# Binder design against the GbsR regulator

The binder covers a largely helical surface of GbsR, a MarR-family DNA-binding transcriptional regulator from Taibaiella. Aromatic and aliphatic side chains share this surface with polar and charged groups.

Target sequence: MEQFRAKIEEHGNHYEKQGFSPVASRIMIYLILHPEGEATFEDIVSYFGVSKSAVSNALKLLSAMKIVTEMTKSGGRKRYFSSNFKEVFSTEWAVKGYRETREILEDIRKIRKQKDKVTEELGVIIEFIRLLEIEYPKIYEKARKNKQKK

The starting design is a helical minibinder of 67 residues: MNMFALILLRRLLRRLLDRIIREGKASDEALEAVYRAWMRVLEMMQGPDSPEARETRRAYREARARR

Here is the predicted structure of the unmutated complex.
């Protein structure tokens, strides 16, 4: 894992700029790059040299977003974490996220009673997200089929 | 909520919040609704009471005081 420190910092910084916590951003990249595809809680703490609470909080955020999966191996008490690429792009999870986004924006539009440029733009954005909810499954299936041909 | 929806929503809410604060014409209800949605998104992405959340709360309080 030492050979990846520069890349973990580079790509972790990108996701930090997107709005994720610094530690969560870097742990996400660490788990993606891990040769075994998984790491223990202790491995992650040791690798990044941050507090146990910082790692625990970051893993909680990543798990809530279904980016990371936690498991306990048979007979052991160690907690293992792995990236959850399959679930994070799943049609069901993605559509749910976009629906929740649209519902938040619709509530804001309802509260904003003024008819102005902001309200008009909000209406276009809400319609875009509504279409995204419908089209995402089709786009994902098309991408999956194209990969299978290659 | 998935990470891509959070990224999208964060960008949209940031722009909306900045515009409402800059223009100063939106109702107190509209300002508060956008602020609360933004703070929830930050909590989901960064955890409770992040530096960005504290900075936004300060800006929100100043905006309310000017209204």
């Amino acid at each position: 894992m030492e050979q990846f420190r520069a890349k973990i910092e580079e790509h972790g910084n990108h996701y930090e700029k997107q709005g994720f916590s610094p530690v969560a951003s870097r742990i996400m990249i660490y788990l993606i790059l891990h040769p075994e595809g998984e790491a223990t809680f202790e491995d992650i703490v040791s690798y990044f040299g941050v507090s146990k609470s910082a790692v625990s909080n970051a893993l909680k955020l990543l798990s809530a977003m279904k980016i990371v999966t936690e498991m306990t191996k048979s007979g052991g008490r160690k907690r293992y974490f792995s990236s959850n690429f399959k679930e994070v792009f799943s049609t069901e999870w993605a559509v749910k996220g976009y629906r929740e986004t649209r519902e938040i924006l619709e509530d804001i539009r309802k509260i904003r009673k003024q008819k102005d440029k902001v309200t008009e733009e909000l209406g276009v954005i809400i319609e875009f997200i509504r279409l995204l909810e419908i089209e995402y499954p089709k786009i994902y299936e098309k991408a999956r089929k194209n990969k299978q041909k290659k | 909520m998935n990470m891509f929806a959070l990224i999208l929503l964060r960008r949209l809410l940031r722009r909306l919040l900045d515009r409402i604060i800059r223009e100063g014409k939106a109702s107190d209800e509209a300002l508060e609704a956008v602020y609360r949605a933004w703070m929830r998104v930050l909590e989901m992405m960064q955890g409770p009471d992040s530096p960005e959340a504290r900075e936004t709360r300060r800006a929100y309080r100043e905006a309310r005081a000017r209204r």

Its first helix lies against target residues including F20, M65, Y98 and I125, while its second reaches target G19 and I108. Nothing here is measured: structures and outcomes alike are computed predictions. Each step mutates the incumbent, the best binder so far, and mutations carry forward only when their variant replaces it.

## 1. L8V and G47N

The predicted annotation for L8V with G47N is strongly affinity-reducing. Binder L8 rests on target I129, and loop residue G47 grazes target L61. The variant cannot be placed reliably, so contacts cannot tell us which mutation matters.

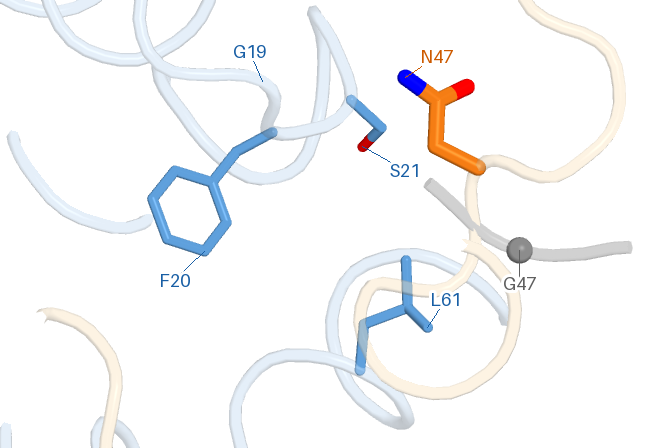
G47N, overlaid on the incumbent's pose, has its old side chain gray, its new one orange, and target G19, F20, S21 and L61 blue. These views use one predicted model apiece and draw its polar contacts as dashes; the description keeps to bonds found in a majority of the models.

## 2. L16I and E43Q

Predicted binding with L16I and E43Q holds. Binder I16 reaches target L122 and binder L12 gains target L105, but binder R19 loses its salt bridge to target E121. Position 43 remains peripheral. Gains and losses may cancel, and the incumbent stays.

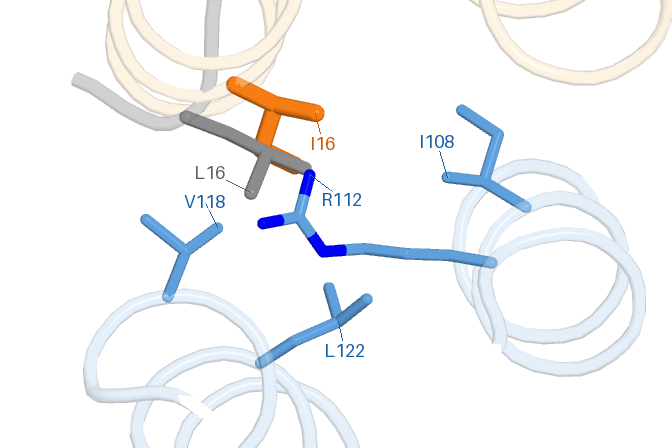
L16I appears with target I108, R112, V118 and L122.

## 3. L8I, L13K and A33L

With L8I, L13K and A33L in place, modelled binding falls sharply. Position 8 trades target I129 for Y98, which binder A5 loses, while binder L33 gains target D107, I108 and I111. Lysine puts charge near nonpolar target L105 and I108, one possible cost.

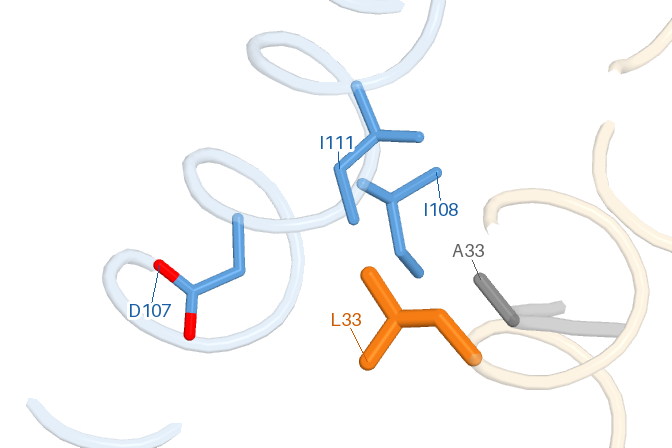
A33L appears with target D107, I108 and I111.

## 4. A5P, S27T and E29D

The prediction marks A5P, S27T and E29D as affinity-reducing. Position 5 keeps target G97 and Y98, and the other two still skim target I111. Binder N2 shifts a hydrogen bond from the target backbone at A94 to V88, suggesting that proline disturbs the start of helix 1.

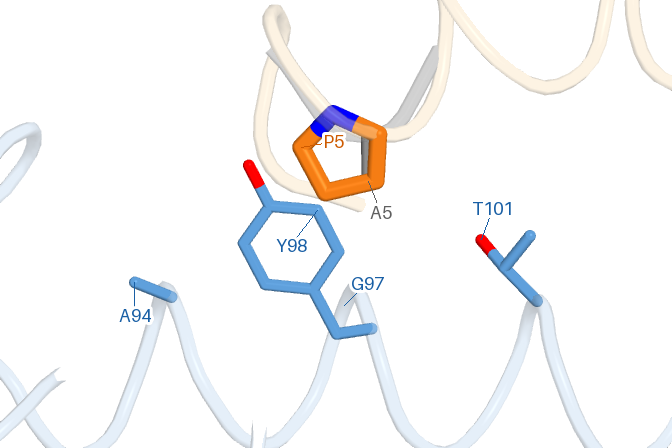
A5P appears with target A94, G97, Y98 and T101.

## 5. M3L, L12F and E23I

Computed binding with M3L, L12F and E23I worsens. Binder M3 fills a pocket of target Y15, F20, M28 and I67; leucine keeps only F20 and I67. That loss may outweigh binder F12's added packing on target L105 and L122. Binder I23 makes no lasting contact.

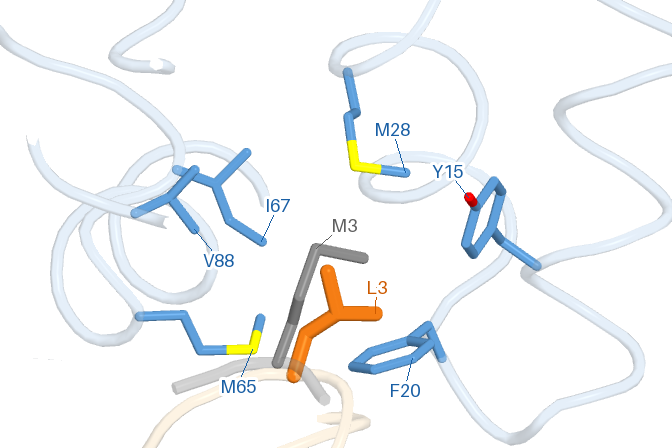
M3L appears with target Y15, F20, M28 and I67.

## 6. L16V and E23A

With L16V and E23A in place, predicted binding falls. Position 16 still only brushes the target, and position 23 loses faint contact with target R112 and V118. Such small changes do not clearly explain the result.

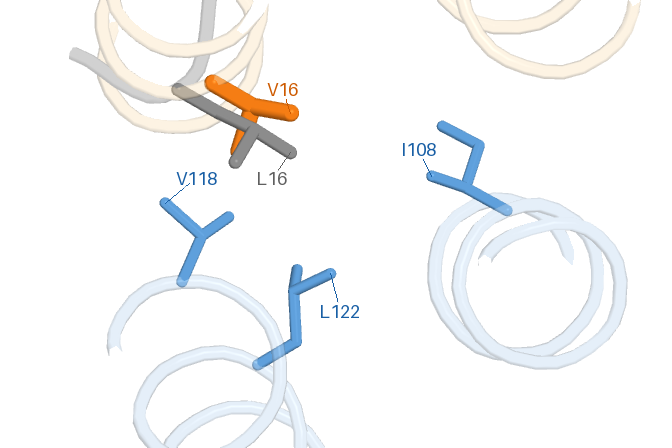
L16V appears with target I108, V118 and L122.

## 7. L6M and V34M

The computed annotation for L6M with V34M is strongly affinity-reducing. The positions keep their respective partners, target M65 and I108. Binder E23 now approaches target D116, so repulsion may contribute, but the contacts leave so large a drop mostly unexplained.

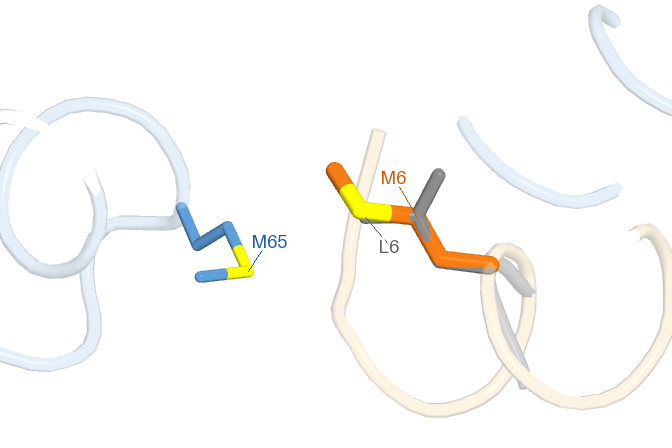
L6M appears with target M65.

## 8. N2F and A5F

Binding with N2F and A5F is predicted to worsen greatly. Binder N2 hydrogen-bonds to the target backbone at W93 and A94, and binder A5 sits against target G97 and Y98. The variant has no dependable pose, perhaps because two rings overcrowd this region.

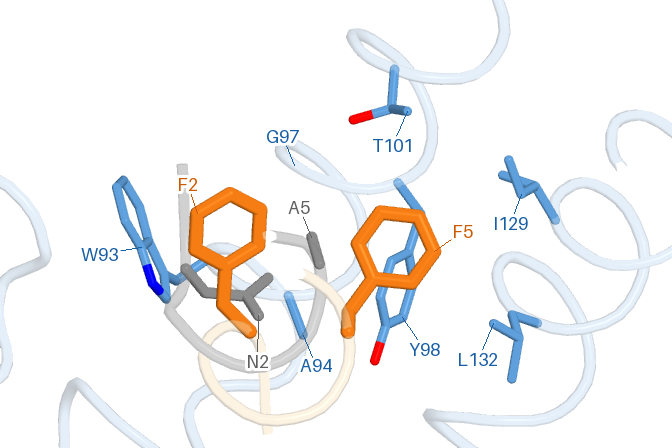
N2F and A5F appear with target W93, A94, G97 and Y98.

## 9. E29K and M45H

With E29K and M45H in place, expected binding falls steeply. Binder E29 is peripheral, but binder M45 covers target G19 and F20 and shares a backbone hydrogen bond with target S21. The variant's placement is uncertain; polar histidine may fit less well than flexible methionine.

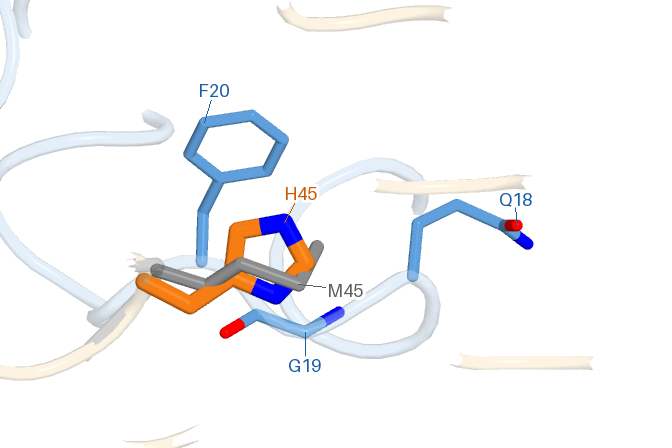
M45H appears with target Q18, G19 and F20.

## 10. M3G, E29Q and G47R

M3G, E29Q and G47R are predicted to be strongly affinity-reducing. No reliable pose emerges. Positions 29 and 47 only skim the target in the incumbent, so removing binder M3's pocket-filling side chain is a plausible cause.

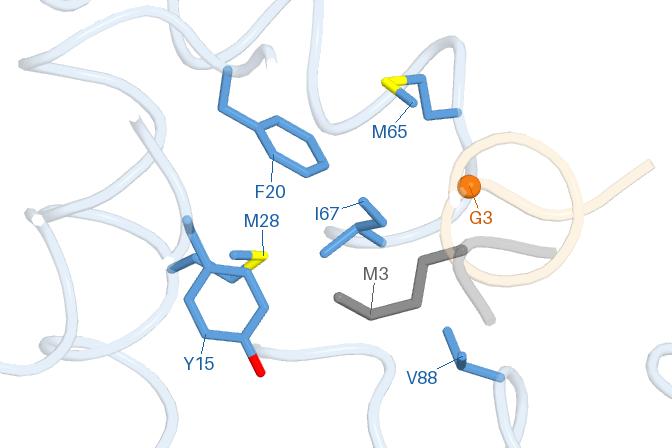
M3G appears with target Y15, F20, M28 and I67.

## 11. M1F, L12Y and R19G

Modelled binding with M1F, L12Y and R19G worsens. Binder F1 adds target I104 and a backbone hydrogen bond to target E100, and binder Y12 adds target L105 and L122. Glycine, however, surrenders arginine's contacts with target V118 and E121 and may weaken the helix.

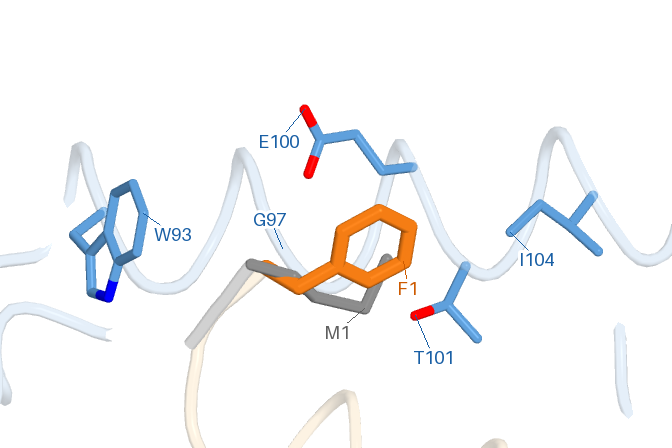
M1F appears with target W93, E100 and I104.

## 12. M3N, L8Y and Y60F

With M3N, L8Y and Y60F in place, computed binding falls sharply. Binder Y8 keeps target I129, and position 60 stays off the interface. Asparagine loses target Y15 and M28, probably being too short and polar for that pocket.

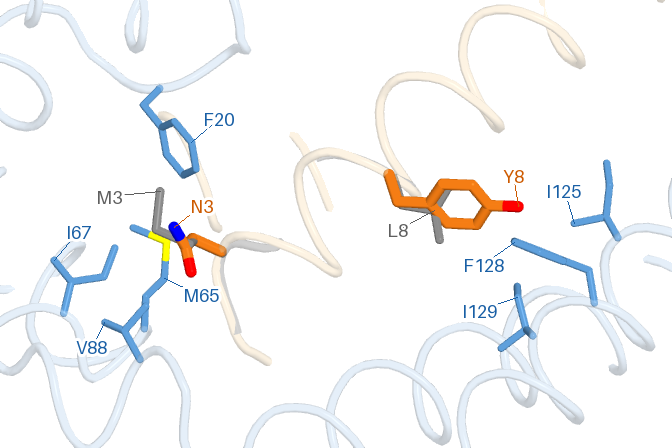
M3N and L8Y appear with target F20, I67 and I129.

## 13. N2T, I7T and R10T

The predicted annotation for N2T, I7T and R10T is strongly affinity-reducing. Binder I7 lies on target Q18 and F20, while binder N2 and R10 hydrogen-bond to the target backbone. The variant has no trustworthy pose; short threonines may fail to span these gaps.

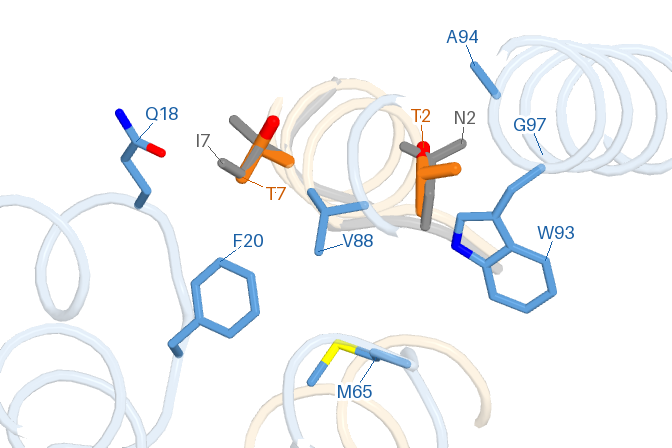
N2T and I7T appear with target Q18, F20, W93 and A94.

## 14. M3V and R19K

Predicted binding with M3V and R19K worsens. Lysine preserves the packing on target V118 and salt bridge to target E121. Valine gains target M65 but loses Y15 and M28, again suggesting that position 3 needs reach.

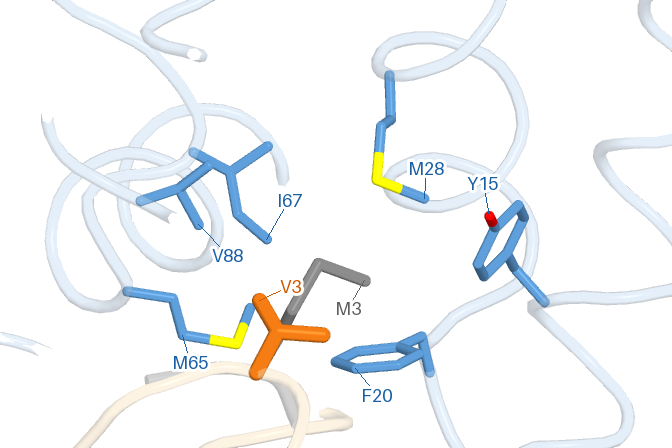
M3V appears with target Y15, F20, M28, M65 and I67.

## 15. M1E, A5Y and L9F

With M1E, A5Y and L9F in place, modelled binding falls steeply. Binder E1 hardly meets like-charged target E100. Binder Y5 adds target V88, W93 and A94, and binder F9 exchanges target L105 for I125 and I129. The pose shifts, possibly to accommodate the rings, and binder M3 loses target Y15 and F20.

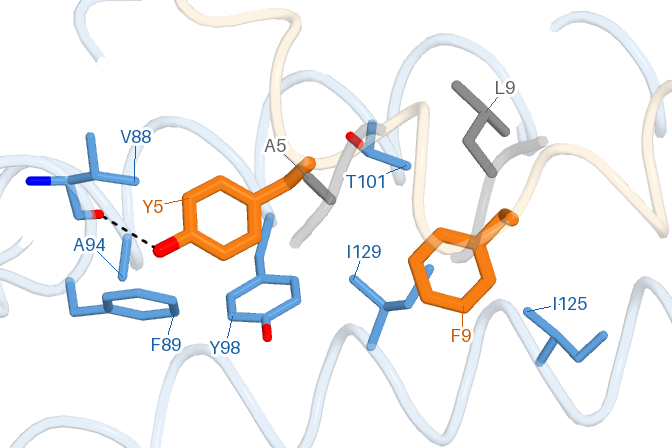
A5Y and L9F appear with target V88, Y98, T101, I125 and I129.

## 16. N2P, A30E and M44E

The prediction marks N2P, A30E and M44E as affinity-enhancing, and all three enter the incumbent. Binder P2 gives up asparagine's hydrogen bonds but lies against target W93 and G97. On helix 2, binder E30 forms a salt bridge with target R112, while binder E44 stays peripheral. Binder R19 and K25 lose their polar links to target E121 and Q114. The new charge pair and a stiffer loop may compensate, though no mutation is isolated.

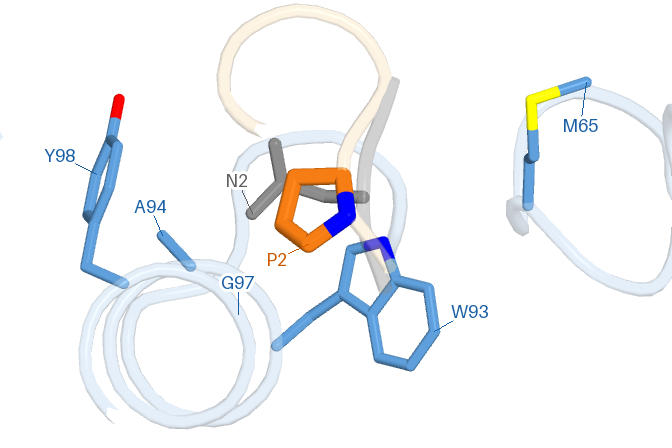
N2P appears with target W93, A94 and G97.

## 17. L8F and I20A

Computed binding with L8F and I20A improves, and both carry forward. Binder F8 keeps target I129 and adds T101 and I125, so its ring plausibly fills this largely nonpolar patch better. Position 20 has no stable contact before or after, although an indirect effect remains possible.

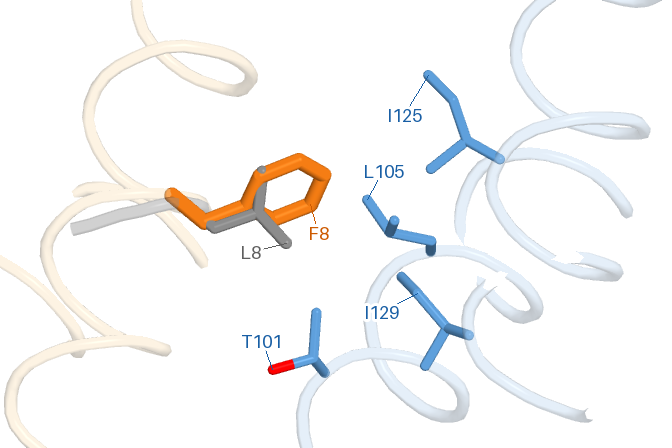
L8F appears with target T101, L105, I125 and I129.

## 18. F4L, R11Y and E29S

With F4L, R11Y and E29S in place, predicted binding falls. In the current incumbent, binder F4 covers target A94, G97 and Y98, and binder R11 hydrogen-bonds to target Q18. Both interactions vanish, position 29 loosens from target I111, and binder R15 loses its salt bridge to target E121. Any of these losses could contribute.

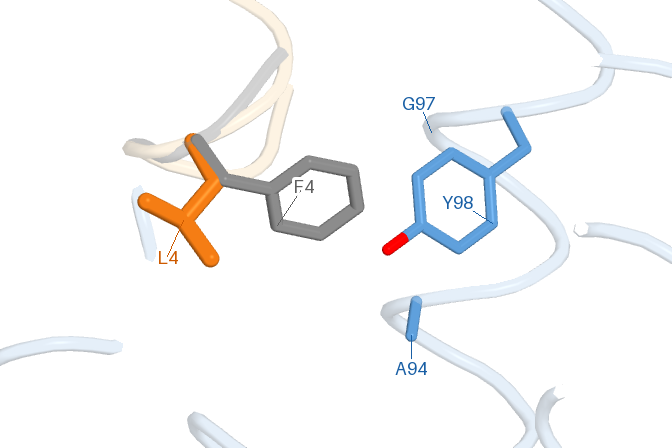
F4L appears with target A94, G97 and Y98.

## What the target favors

The best design carries N2P, L8F, I20A, A30E and M44E, and is predicted to bind far better than the start, with a confidently modelled interface.

Final sequence: MPMFALIFLRRLLRRLLDRAIREGKASDEELEAVYRAWMRVLEEMQGPDSPEARETRRAYREARARR

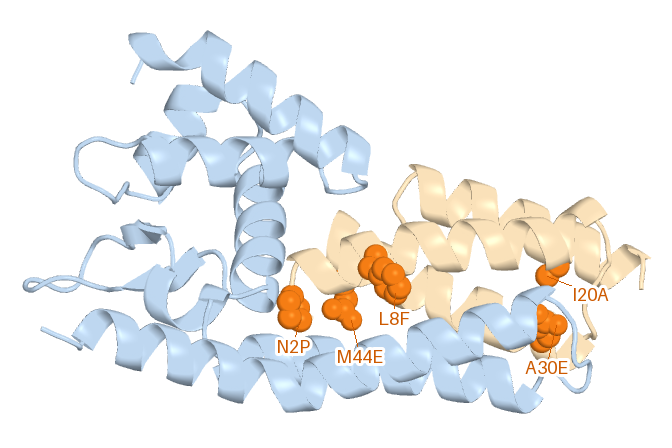
The final complex shows the target pale blue, the binder pale orange and the mutated side chains as orange spheres.

The predictions favor a nonpolar face on binder helix 1: long, unbranched M3 in the pocket around target F20, aromatic F4 and F8, small A5, and aliphatic L6, I7, L9 and L12. Proline suits the preceding loop. On helix 2, binder V34 and M45 supply nonpolar packing on target I108 and F20. Polar contacts complete the interface, pairing binder R11, R15 and E30 with target Q18, E121 and R112, respectively.

The predictions disfavor variants that shorten binder M3, enlarge A5, put rings at position 12, or replace I7, L13 or M45 with polar residues. Because these mutations always arrive with others, each preference is an inference, and added contacts alone do not ensure better predicted binding.